Designing a nanobody against an ascorbate-specific PTS EIIA component

A surface that mixes methionines, prolines and a phenylalanine with acidic and hydroxyl groups poses a double problem: a binder must cover the nonpolar atoms while leaving the polar ones with partners or water. The site considered here, on the ascorbate-specific PTS system EIIA component of an unclassified Bacillota bacterium, was such a surface. All structures and binding outcomes below came from computer prediction, and none from an assay.

Target sequence: MLLNEMLSKNHIQVNVEAKDWEKAIDLGGEILLKEKLIELSYIEAVKKTKREIGPYIVIAPGIALSHARPENGVNKTSMSLIQLKNPVKFGHEENDPVKLIFTLATTDNKSHLESLRQLMGVMTESSDMDILFTTKDVDKIVEVINKHS

Starting nanobody: QVQLVESGGGLVQAGGSLRLSCAASRRSSGTHVMAWFRQAPGKEREFVAKILWSLGSTTYGDSVKGRFTISRDKGKNTVYLQMDSLKPEDTAVYYCAAGGLLGSLRKPEGYDYWGQGTQVTVSS

The predicted pose of the binder on its target:
Amino acid sequence: MLLNEMLSKNHIQVNVEAKDWEKAIDLGGEILLKEKLIELSYIEAVKKTKREIGPYIVIAPGIALSHARPENGVNKTSMSLIQLKNPVKFGHEENDPVKLIFTLATTDNKSHLESLRQLMGVMTESSDMDILFTTKDVDKIVEVINKHS
Amino acid sequence: QVQLVESGGGLVQAGGSLRLSCAASRRSSGTHVMAWFRQAPGKEREFVAKILWSLGSTTYGDSVKGRFTISRDKGKNTVYLQMDSLKPEDTAVYYCAAGGLLGSLRKPEGYDYWGQGTQVTVSS
């Protein structure tokens, strides 16, 4: 599944307010939950794992990949992206604070690895990441996603 | 091709201050994170500080935390290291480095571009 098929324009929000990491995870997950692409248990599984083992989802400076196992409640392979208005601390010594949160829901390991590979392609382009971190225009984010799909 | 040029090194007495500069020739792939490393004679390069170019968020090595400050000026493509309360053990060649988001950011292997280094000597 291509990146632009998982992450459609209506799954992208910019300038989002969240006071803490729990709200930030909730807001990213709610985009998928509203379409029944995931269950509430999926969002709760992400938060539970972070509380138990630490901020495993903070994968690069300023970037979190909110994800759990498919059995925690994935109905369809999908993705959302929120760009926070103000970066939020997740407790990661190297990569805090977080500005971008991708929520990734996949039904199997093959889809999971393919989605990660496509996201890594985006993250290797500094100018594209500058757009994702700073733009208030969702269409510019869509252009970046299409470029890497 | 990114070129990094350090300046501002020199001799200073313990307790003193120095400010290092690192000018980057341009932005490109692999310049999203800027960092300072240092190398004392007979030792491996040690992580000093890094800054995320877009957001300005910073991380410091334990031995310099609270004494050193990394910052950047986007308009000049320049990163700075303000070094306060200097100690003899801070004596080293200081290197500017640039890398992408996905590297090992506390290790030299995480950085693609390096300056030639500038000597800092702290006398007792």

Residues are numbered sequentially along each chain, without an antibody numbering scheme. Each mutant was made from the working design, the best so far, and compared with it. Replacements were always in the nanobody, and the partners they touched belong to the target.

1. Leu102Ile altered a CDR3 leucine that rested against the target's helical Met120 and Met123. Predicted binding was essentially unchanged, and leucine stayed. Isoleucine touched the same two methionines, whose flexible side chains could probably accommodate either isomer.

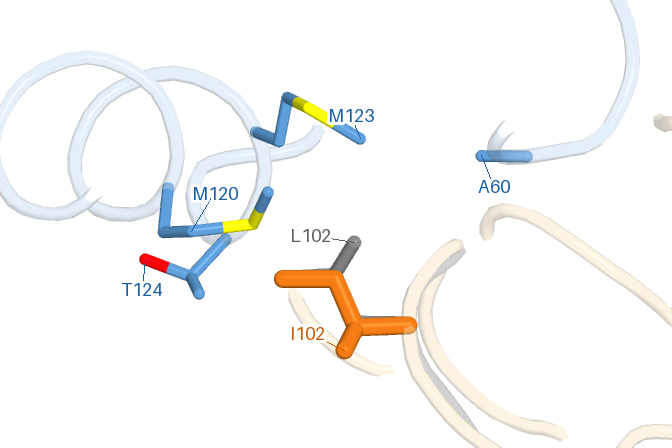
Leu102Ile near target Met120 and Met123, with the old side chain gray, the new one orange and target residues blue. Dashes in these pictures mark polar contacts in a single prediction; the description keeps to bonds found in a majority of the models.

2. Leu52Arg put a charge in CDR2, where leucine had lain against the target's Pro61. The mutant ranked worse and was set aside. No reliable pose emerged, but a proline ring offers nothing to pair with a guanidinium group, so the charge may have been poorly placed.

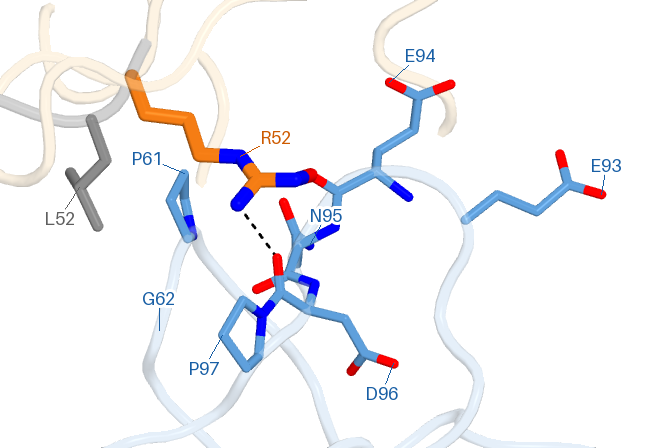
Leu52Arg with target Pro61, Glu94 and Pro97.

3. Leu52Trp offered the same proline a large aromatic ring instead of leucine. This was predicted to be harmful, and the placement of the nanobody was uncertain. Together with the arginine result, it suggested limited room at position 52.

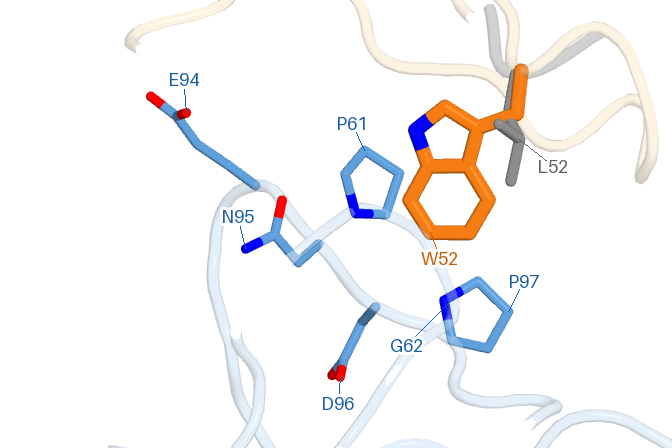
Leu52Trp with target Pro61, Gly62 and Pro97.

4. Leu55Arg changed a CDR2 residue that lay against the target's Lys99 and Phe133. Predicted affinity was lower, so the replacement was dropped. Without a dependable pose the reason was conjectural, but arginine would have brought a second positive charge near Lys99 while giving up a compact nonpolar contact.

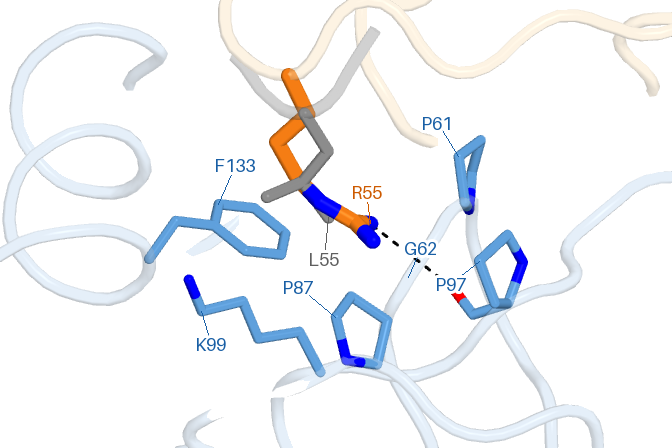
Leu55Arg with target Lys99 and Phe133.

5. Leu101Tyr replaced the CDR3 leucine that touched the target's Pro61 and Met129. Predicted binding was reduced, and leucine was retained. The complex could not be modelled with confidence; perhaps the rigid ring and its hydroxyl fitted this nonpolar patch poorly.

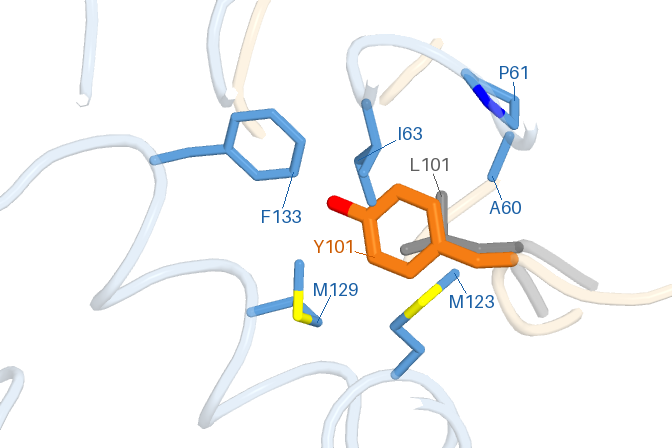
Leu101Tyr with target Pro61, Met123 and Met129.

6. Ser29Arg lengthened a CDR1 residue that only grazed the target's Thr124, Glu125 and Ser126. The mutant ranked better and became the working design. Arginine lay against Thr124, probably supplying contact beyond the reach of serine, and its charge suited the neighboring glutamate.

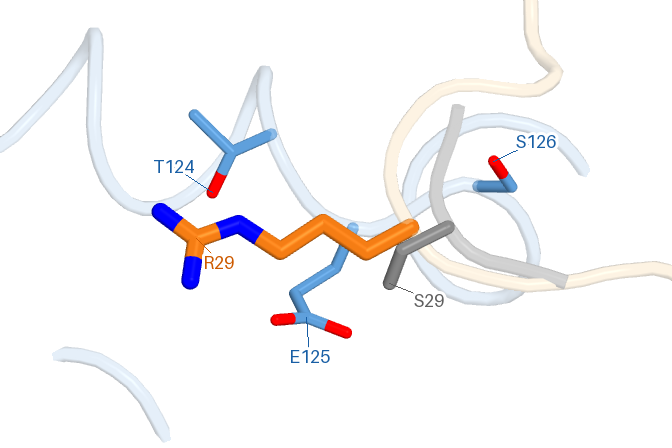
Ser29Arg with target Thr124, Glu125 and Ser126.

7. Leu55Ile moved the branch point of the side chain touching the target's Lys99 and Phe133. It was predicted to be helpful and was kept. The partners were the same, so the contacts did not explain the gain, although a closer fit of the uncharged side chain was plausible.

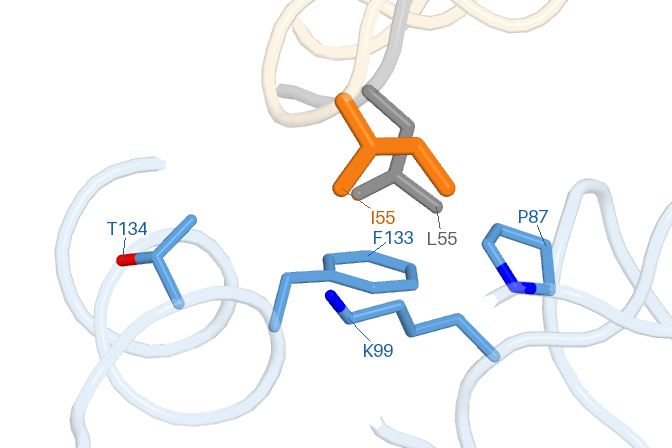
Leu55Ile with target Pro87, Lys99 and Phe133.

8. His32Ile removed a CDR1 histidine that touched the target's Thr124, Glu125, Ser126 and Met129, hydrogen bonding to the backbone of Glu125 and Ser126 and to the Ser126 side chain. Predicted binding improved, and the replacement was carried forward. Isoleucine settled against Pro61, while the nanobody's Leu101 left Pro61 and Met129 for Met120. Elsewhere in the nanobody, Gly30 gained a backbone-to-backbone hydrogen bond with Thr124, Ile55 reached Pro87, and Thr59 lost its bond to the Glu94 backbone. The new packing apparently outweighed the lost hydrogen bonds.

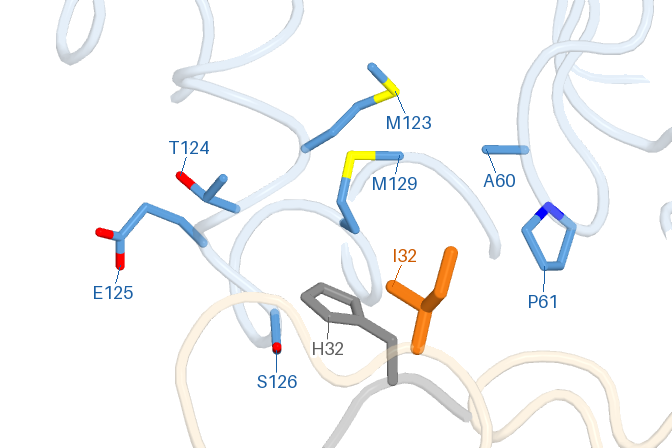
His32Ile with target Pro61, Glu125, Ser126 and Met129.

9. Thr31Leu took the hydroxyl from a CDR1 residue that hydrogen bonded to the target's Ser126 through both backbone and side chain. Predicted affinity was far lower, and threonine stayed. The pose shifted, leaving leucine scarcely in contact with Ser126. The nanobody's Arg27 and Arg29 lost salt bridges to Asp130 and Glu125, and its Ser28 lost a bond to Ser126. Added packing by Ile32 and Leu101 did not compensate, suggesting that a small polar residue helped seat the whole loop.

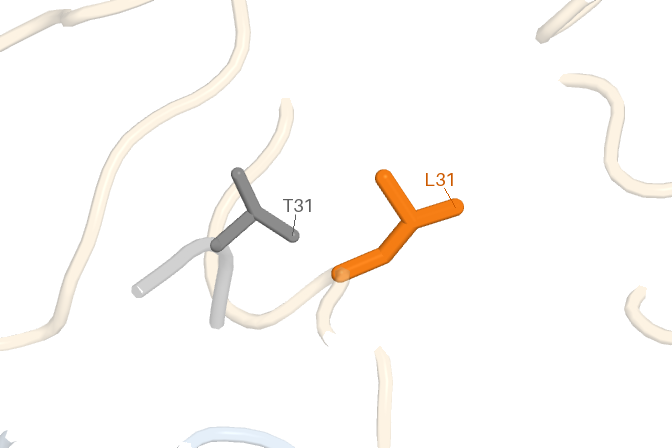
Thr31Leu, with the old binder laid onto the new pose and no target residue close enough to be drawn.

10. Ser104Arg exchanged a CDR3 serine that hydrogen bonded to the target's Glu94. The change was predicted to be harmless but brought no clear gain, so it was not kept. Arginine made only glancing contact with Glu94: a nearby opposite charge did not guarantee a salt bridge.

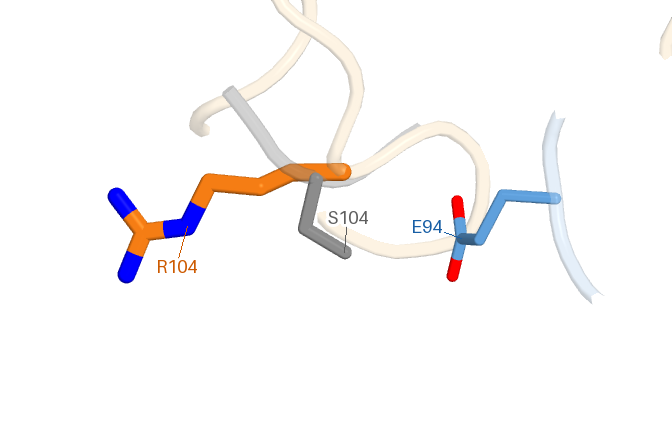
Ser104Arg with target Glu94.

11. Gly100Tyr added a ring to a CDR3 position that had only brushed the target's Pro61. The mutant ranked far worse and was discarded. It gave no trustworthy pose; the loop may have needed either the small size of glycine or its backbone freedom.

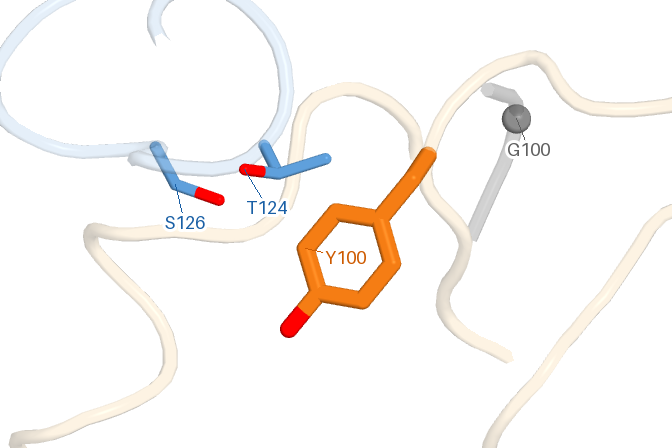
Gly100Tyr laid onto the earlier design's pose, with target Thr124 and Ser126.

12. Arg29Asn shortened and neutralized a residue that by then had a hydrogen bond to the target's Thr124 and a salt bridge to Glu125. Predicted binding was reduced, so arginine remained. Asparagine touched Thr124 and Glu125 and hydrogen bonded to Glu125 and to the backbone of Thr124 and Ser126. However, the salt bridge went, as did contacts from the nanobody's Thr31, Ile55 and Leu101. As with serine, a short neutral group seemed a poor substitute for a long cationic one.

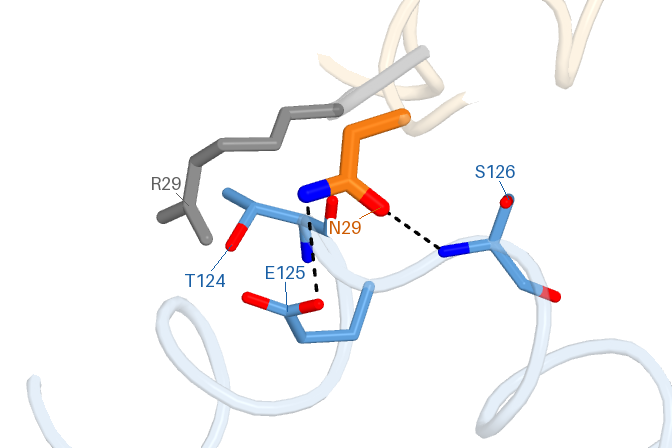
Arg29Asn with target Thr124, Glu125 and Ser126.

13. Ser28Gly deleted the side chain of a CDR1 residue whose backbone hydrogen bonded to the target's Ser126. Predicted affinity was higher, and this became the working design. The backbone bond survived, while the nanobody's Thr31 lost its side-chain bond to Ser126. These contacts did not account for the gain; glycine may have eased the turn of the loop.

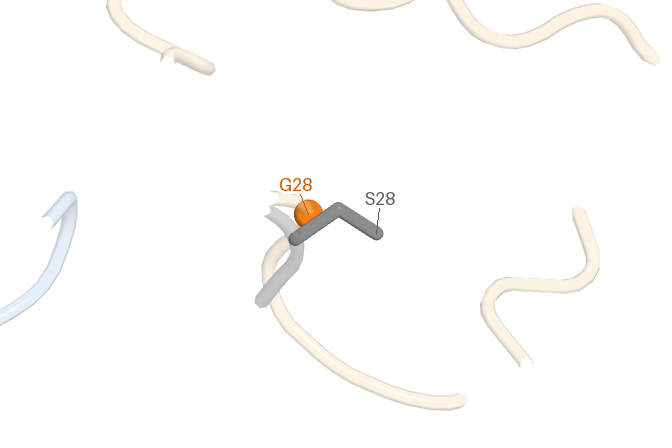
Ser28Gly, with no target residue close enough to be drawn.

14. Ser104Arg was tried in this new background, where serine still hydrogen bonded to the target's Glu94. The mutant ranked about the same, and serine was retained. Arginine bonded to Glu94 through its backbone, again without a salt bridge. The nanobody's Thr31 regained its bond to Ser126, and Arg29 traded packing on Thr124 for a hydrogen bond, with no evident net benefit.

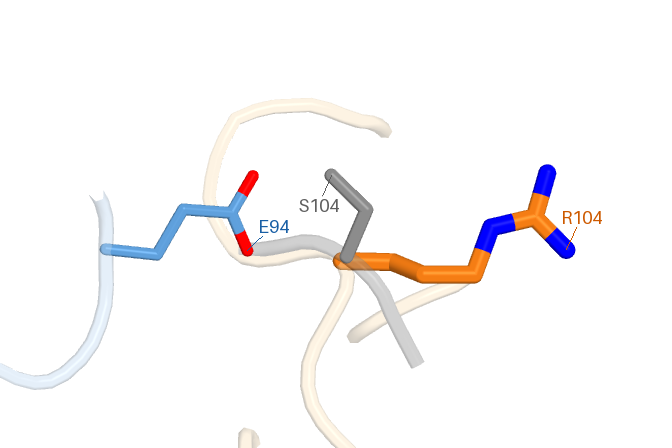
Ser104Arg in the later background, with target Glu94.

15. Leu101Val shortened the CDR3 residue now lying against the target's Met120, Met123 and Thr124. It was predicted to be very harmful and was dropped. Valine barely reached Ala60, Pro61, Ile63 and Met123. The nanobody's Arg29, Ile32 and Leu105 also lost packing, although Leu52 and Leu102 gained some. With tyrosine also disfavored, this position appeared to need both the reach and the shape of leucine.

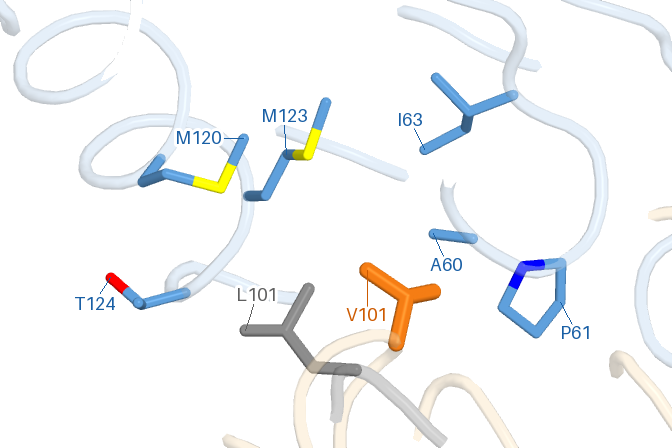
Leu101Val with target Pro61, Met120, Met123 and Thr124.

16. Leu105Ser trimmed a CDR3 leucine that touched the target's Pro61 and Glu94 and bonded to Glu94 through its backbone. Predicted binding was improved, and the replacement was kept. Serine preserved only the backbone bond. In CDR1, Ile32 gained contact with Met129, Thr31 bonded to Ser126, and Arg29 exchanged packing on Thr124 for a hydrogen bond. A small polar group may have suited the neighboring glutamate better and let the other loops settle.

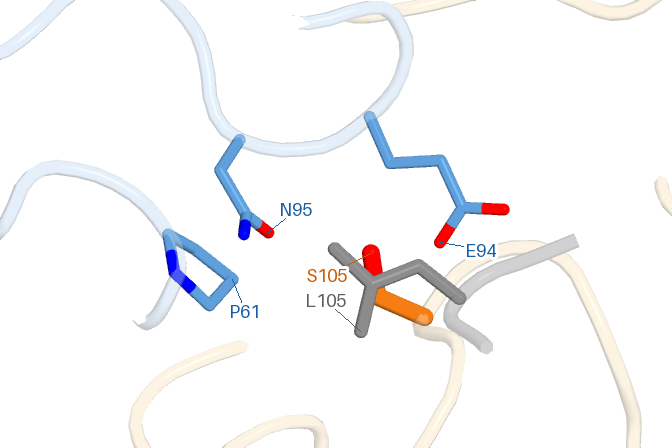
Leu105Ser with target Pro61, Glu94 and Asn95.

The best design carried Ser28Gly + Ser29Arg + His32Ile + Leu55Ile + Leu105Ser. It ranked far better than the start, and its interface was predicted with confidence.

Final nanobody: QVQLVESGGGLVQAGGSLRLSCAASRRGRGTIVMAWFRQAPGKEREFVAKILWSIGSTTYGDSVKGRFTISRDKGKNTVYLQMDSLKPEDTAVYYCAAGGLLGSSRKPEGYDYWGQGTQVTVSS

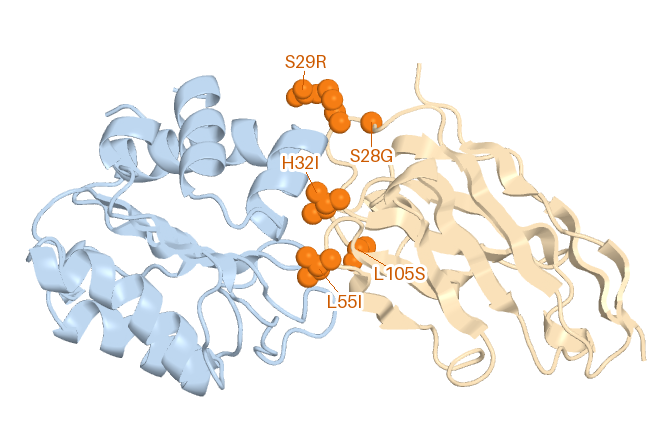
The whole final complex, with the target pale blue, the binder pale orange and side chains that differ from the start as orange spheres.

For the nonpolar part of this target, the predictions favored medium-sized aliphatic side chains on the binder: Ile32 against Pro61 and Met129, Leu52 against Pro61 and Phe133, Ile55 against Pro87, Lys99 and Phe133, Leu101 against Met120, Met123 and Thr124, and leucine or isoleucine at 102 beside the methionines.

For the polar part, they favored a CDR1 with glycine at 28, threonine at 31 bonding to the target's Ser126, and arginine at 29 pairing with Glu125. The binder's Arg27 and Ser54 engaged Asp130, although neither was varied. Beside the target's Glu94, serine sufficed at 104 and was preferred to leucine at 105. The predictions argued against large side chains at 52 and 100, arginine at 55, leucine at 31, short neutral residues at 29, and either a ring or a shorter chain at 101.